A binder for this site on the bacterial Rho-binding antiterminator faced a mixed chemical problem: strands that offered backbone hydrogen bonds, hydrophobic side chains in need of cover, and lysines and acidic residues scattered among them. An antibody Fv was mutated against this surface, with each mutant compared with the running best. All structures were computed, and every effect on binding was a judgement drawn from a predicted interface, never a measurement.

Target sequence: MKIIKTKTLPYKPVSCSFHDELESLAVRQTSVEIIHRVESGDQNCIKSKIKDIITKDGAEFLILENDIQIRLDLIISVDGKELVNYC

Starting Fv: VH: EVQLVESGGGVVQPGGSLRLSCVASGFTFSNVHMNWVRQAPGKGLEWVAFVSYDGSKKYYAESVRGRFTISRDDSKNTVFLQMDSLRPEDTAIYYCAKETEHLGGYIDSSTFHHWGQGTLVTVSS VL: QSALTQPASVSGSPGQSITISCTGTTSNIGNYDDVSWYQQHPGKAPKAIIFDATYRLSGISNRFSGSKFGNTASLTISGLQAEDEADYYCAADGDDNTMLFGGGTKVTVL

Numbering runs sequentially along each chain. Antibody residues are marked VH or VL, and unmarked residues belong to the target. At the start, CDR-H3 paired its backbone with Gln69, CDR-L2 lay against Ile54, Lys56 and Asp67, and CDR-L3 met the target's N-terminus.

VH His102Tyr/Asp108Thr, both in CDR-H3, came out level in the prediction and was not kept. The histidine had touched Gln69, whereas the longer tyrosine also reached Phe61 and hydrogen-bonded to Lys56. The threonine removed a negative charge near Asp57 but gave up the packing on Lys56, so gains and losses may have cancelled.

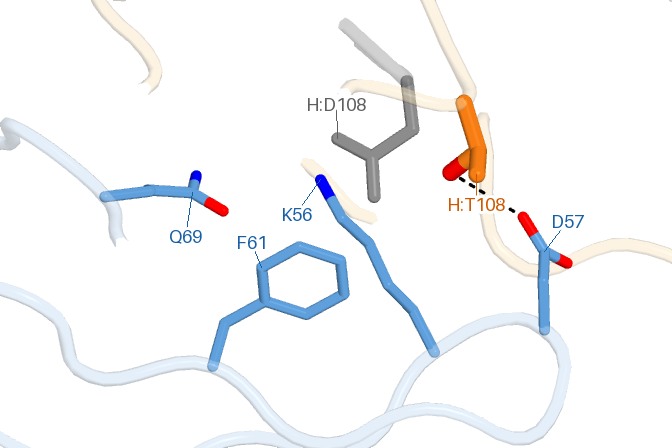
VH Asp108Thr near target Lys56, Asp57, Phe61 and Gln69, with the old side chain gray, the new one orange and target residues blue. Here and below, any dashes link polar atoms that lie close in one sampled model; the text counts only contacts that most of the models share.

VH Lys57Asn/His102Tyr/Ile107Val came out ahead in the prediction and became the running best. In CDR-H2, the asparagine hydrogen-bonded to the backbone of Lys5, which the like-charged lysine had only grazed. VH Tyr102 added Phe61 to its Gln69 contact, and VH Val107 packed against Lys56 and Phe61, where the isoleucine had merely brushed Lys5 and Thr6. Covering the Phe61 ring plausibly helped, though no single mutation could be credited.

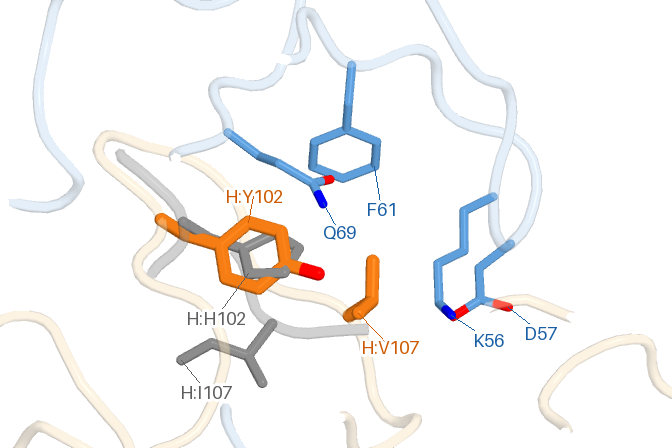
VH Ile107Val and His102Tyr with target Lys56, Asp57, Phe61 and Gln69, the old binder laid onto the new pose.

VL Leu57Ile was predicted to be very harmful. This CDR-L2 leucine had rested against Asp67, and its isomer yielded no reliable model of the complex. Branching closer to the backbone may have fitted poorly, but there were no new contacts to test that idea.

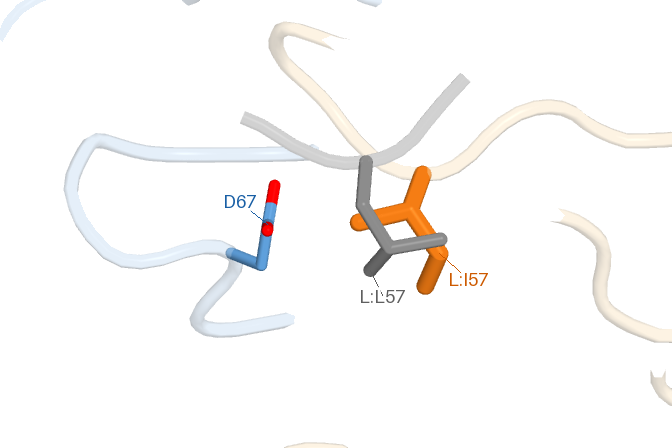
VL Leu57Ile beside target Asp67.

The calculation favored VH Thr100Ile with VL Tyr32His, and both joined the running best. In CDR-H3, the isoleucine packed on Gln69 as the threonine had, now with a wholly nonpolar side chain. In CDR-L1, the histidine stayed against Lys2 but lacked the tyrosine's hydrogen bond to the Met1 backbone. Elsewhere, VH Tyr53 regained a bond to Glu39 while CDR-H3 lost backbone bonds to Glu39 and Arg71. These contacts did not clearly explain the gain.

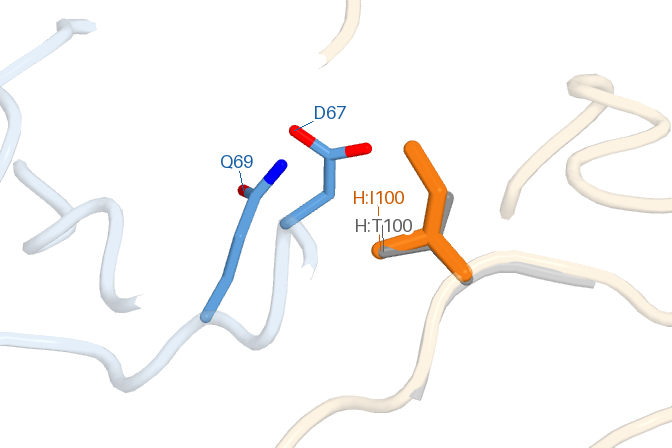
VH Thr100Ile with target Asp67 and Gln69.

VH Gly104Pro with VL Asn97Phe fell far behind in the prediction. The CDR-H3 glycine had lightly touched the stretch from His36 to Glu39, the CDR-L3 asparagine had packed on Ile3, and the mutant could not be placed with confidence. Proline restricts the backbone and removes its amide hydrogen, while phenylalanine needs more room, so either could have been responsible.

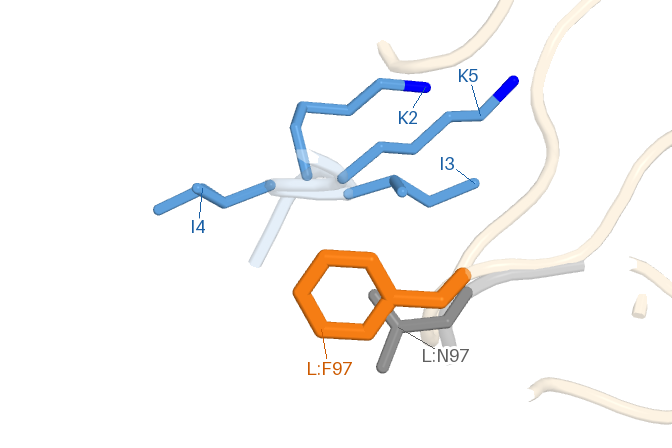
VL Asn97Phe near target Lys2, Ile3, Ile4 and Lys5, the mutant laid onto the earlier design's pose.

VH His113Tyr was strongly disfavored by the calculation. Near the end of CDR-H3, the histidine had both packed on Asp67 and hydrogen-bonded to it. The tyrosine kept only the packing, and VH Val107 lost touch with Phe61. A tyrosine can donate a hydrogen bond too, but its hydroxyl probably sat too far out for this carboxylate.

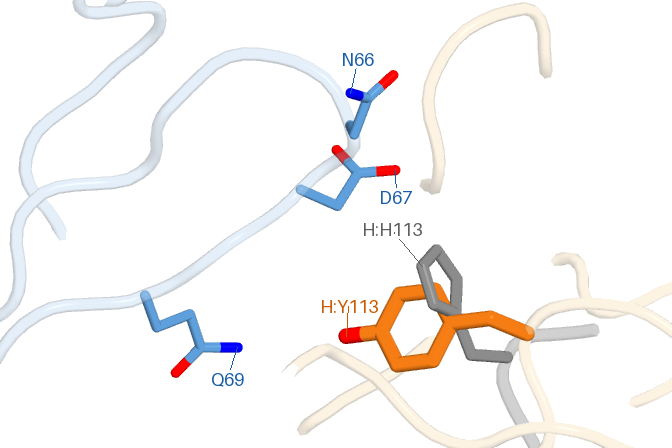
VH His113Tyr with target Asn66, Asp67 and Gln69.

VH Tyr53Arg/Leu103Gln/Tyr106Ser came out behind in the prediction. VH Leu103 had nestled among His36, Ile46, Ile68 and Ile70. The glutamine kept the backbone pairing with Gln69 and hydrogen-bonded to His36 and Asn44, but packed only on Ile68. The CDR-H2 arginine lost the tyrosine's Thr6 packing and Glu39 bond, while the serine traded ring contacts with Thr6 and Glu39 for a bond to Thr6. The new polar contacts apparently did not repay the lost packing.

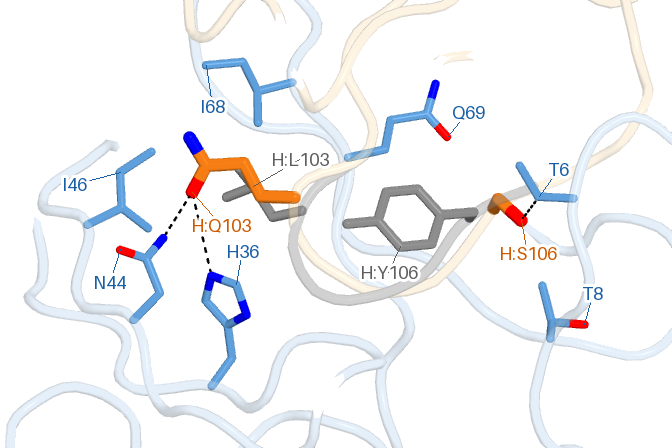
VH Leu103Gln and Tyr106Ser among target Thr6, Thr8, His36, Asn44, Ile46, Ile68 and Gln69.

VH Tyr102His/Val107Ile, which restored the starting residues at both positions, was predicted to be harmful. The histidine still touched Phe61 and Gln69 but lacked the Lys56 hydrogen bond that the tyrosine made in the running best. The isoleucine lay against Lys5 instead of Phe61. This supported the value of the tyrosine and valine as a pair, without separating them.

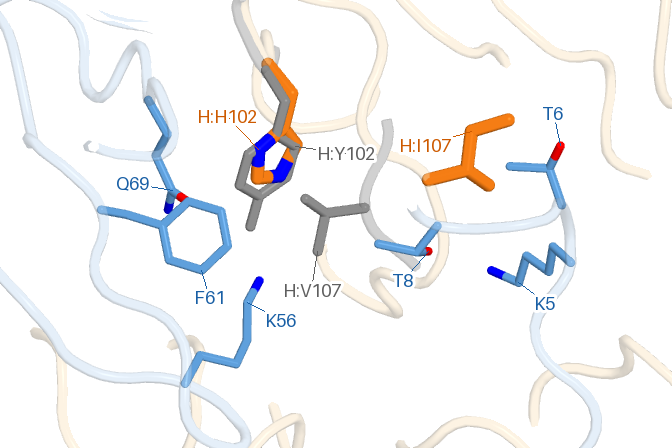
VH Tyr102His and Val107Ile with target Lys5, Thr6, Thr8, Lys56, Phe61 and Gln69.

VH Asp108Glu with VL Met99Trp made little difference to the prediction and was set aside. The aspartate had hydrogen-bonded to the backbone of Lys5 and Thr6. The longer glutamate instead touched Ile3 and formed a salt bridge with Lys56, at the price of approaching the like-charged Asp57. In CDR-L3, the tryptophan reached Met1, whereas the methionine had only skimmed Lys5. The changes looked like an even exchange.

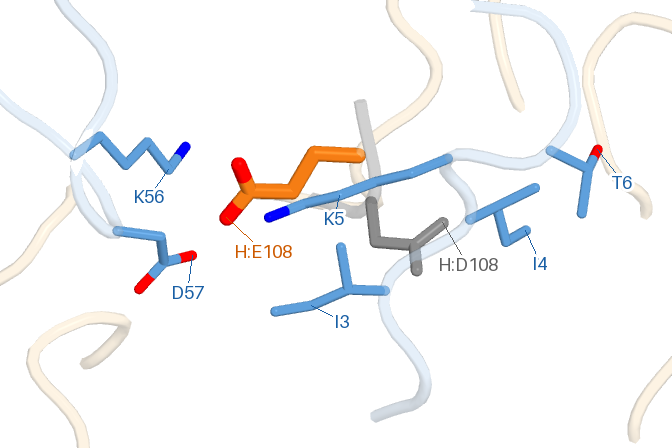
VH Asp108Glu with target Ile3 through Thr6, Lys56 and Asp57.

The calculation disfavored VH Leu103Tyr with VL Phe51Tyr/Ser58Gly. VH Tyr103 exchanged Ile46 for Val38 and added a backbone bond to Arg71. In the framework, VL Tyr51 bonded to Gln69 but left Ile54, while in CDR-L2, VL Gly58 kept the backbone bond to Asp67 and lost the serine's side-chain bond. The binder also shifted on the target, perhaps to accommodate a ring in the leucine's place, which made the loss hard to assign.

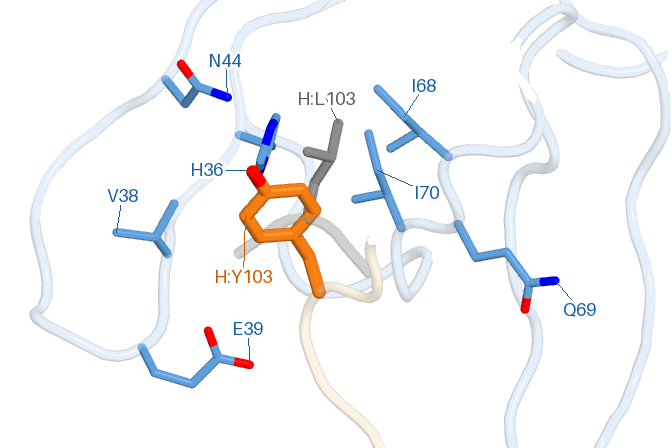
VH Leu103Tyr among target His36, Val38, Glu39, Asn44, Ile68, Gln69 and Ile70.

VH Gly104Asp with VL His32Glu was predicted to be severely harmful. The aspartate made only glancing contacts, as the glycine had, but brought a negative charge near Glu39 and the hydrophobic Val38 and Leu74. The glutamate lost the histidine's packing on Lys2 and found no stable partner. Both charges may have been poorly accommodated.

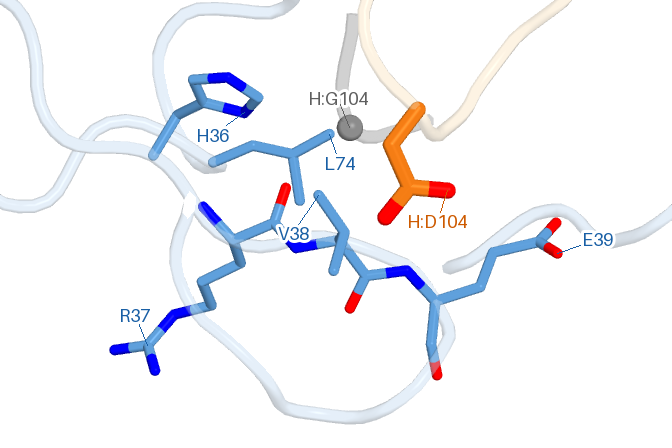
VH Gly104Asp near target His36, Arg37, Val38, Glu39 and Leu74.

VH Tyr59Phe was harmless in the prediction, but brought no gain and was not retained. Removing the hydroxyl from this CDR-H2 ring replaced a hydrogen bond to the Ile4 backbone with packing on the same residue. Either kind of contact seemed adequate here.

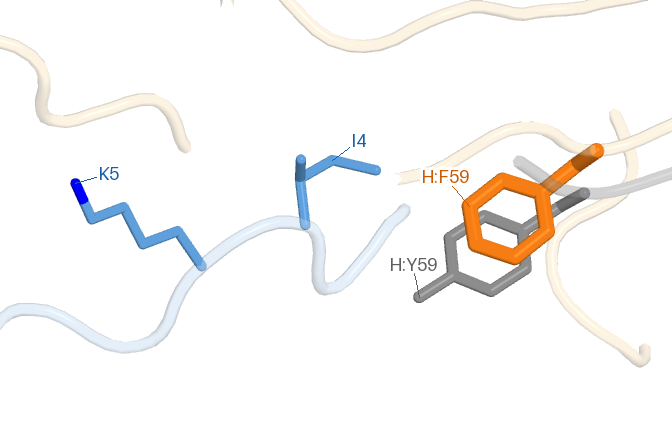
VH Tyr59Phe beside target Ile4 and Lys5.

VH Gly104Trp with VL Phe51Tyr finished about even in the calculation, leaving the running best unchanged. Unlike the glycine, the tryptophan packed broadly, against Lys7, Leu9, Arg37, Val38, Glu39 and Leu74. VL Tyr51 kept Ile54 and bonded to Gln69. However, the binder shifted, losing the salt bridge from VH Glu99 to Lys5 and the side-chain bond from VL Ser58 to Asp67. More contact did not mean better predicted binding.

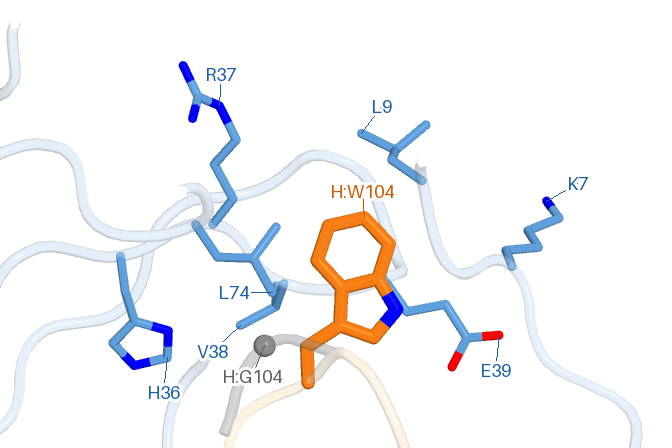
VH Gly104Trp with target Lys7, Leu9, His36 through Glu39, and Leu74.

VL Met99Gln was predicted to be neutral and was not carried forward. The methionine had scarcely reached Lys5, and the glutamine made no consistent contact, so little seemed to depend on this side chain.

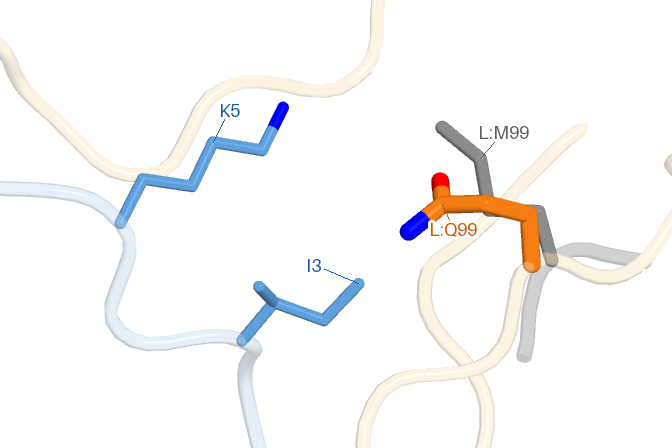
VL Met99Gln near target Ile3 and Lys5.

VL Phe51Tyr on its own was predicted to be helpful and entered the running best. The ring stayed on Ile54 while the added hydroxyl hydrogen-bonded to Gln69, supplying a polar contact without sacrificing a nonpolar one. CDR-H3 also gained backbone bonds to Arg71 and Glu39, although VH Tyr53 let go of Glu39. The result suggested that the accompanying mutations had masked this benefit in the earlier mutants containing it.

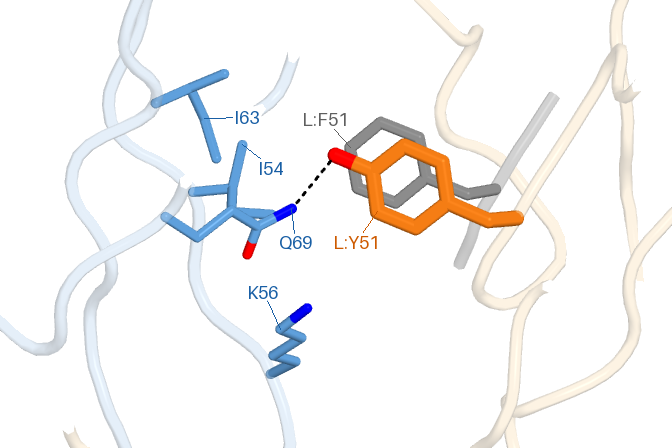
VL Phe51Tyr with target Ile54, Lys56, Ile63 and Gln69.

VL Asp96Leu/Met99Gly left the prediction essentially unchanged and was not adopted. The leucine only brushed Met1, like the aspartate before it, and the glycine grazed Lys2 where the methionine had lacked a steady partner. Both CDR-L3 positions appeared peripheral.

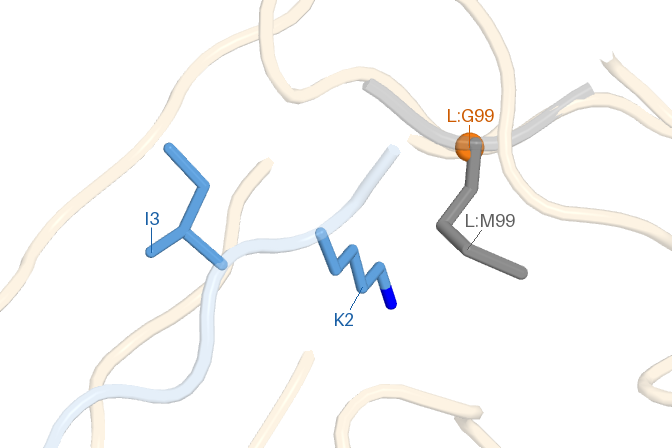
VL Met99Gly near target Lys2 and Ile3.

The best design overall carried VH Lys57Asn/Thr100Ile/His102Tyr/Ile107Val and VL Tyr32His/Phe51Tyr. It came out far ahead of the start in the prediction, with a confidently modelled interface.

Final Fv: VH: EVQLVESGGGVVQPGGSLRLSCVASGFTFSNVHMNWVRQAPGKGLEWVAFVSYDGSNKYYAESVRGRFTISRDDSKNTVFLQMDSLRPEDTAIYYCAKEIEYLGGYVDSSTFHHWGQGTLVTVSS VL: QSALTQPASVSGSPGQSITISCTGTTSNIGNHDDVSWYQQHPGKAPKAIIYDATYRLSGISNRFSGSKFGNTASLTISGLQAEDEADYYCAADGDDNTMLFGGGTKVTVL

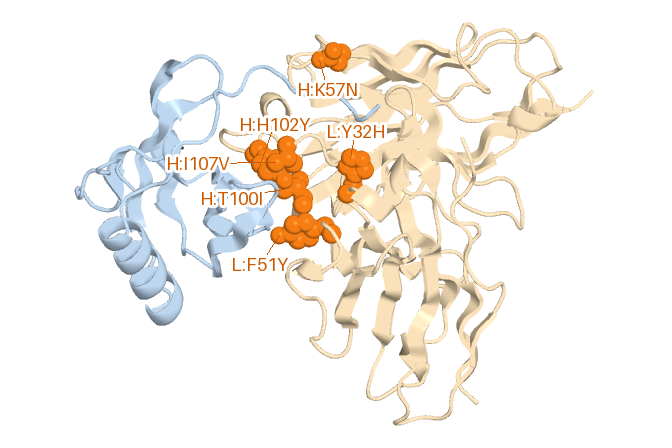
The whole final complex, with the target pale blue, the binder pale orange and side chains that differ from the start as orange spheres.

Taken together, the predictions favored a CDR-H3 that paired its backbone with Gln69 through VH Glu101 and Leu103, with that leucine seated among His36, Ile46, Ile68 and Ile70. They favored VH Tyr102 and Val107 together over Phe61, with the tyrosine's hydroxyl reaching Lys56, and VL Tyr51 both covering Ile54 and bonding to Gln69. Around Asp67, they preferred the short hydrogen-bond donor VH His113 and the packing of VL Leu57, alongside the bonds from VL Ser58. VH Ile100 lay on Gln69, and acidic residues met the target's lysines: VH Asp54 at Lys7, VL Asp52 at Lys56, and VL Asp34 and Asp93 at Lys2.

The clearest changes to avoid were tyrosine at VH 113 and isoleucine at VL 57. Glutamine or tyrosine at VH 103 and proline or aspartate at VH 104 were also suspect, though seen only in combination with other mutations. VH 59 accepted either aromatic ring tried, and VL 96 and 99 seemed tolerant but offered no predicted gain.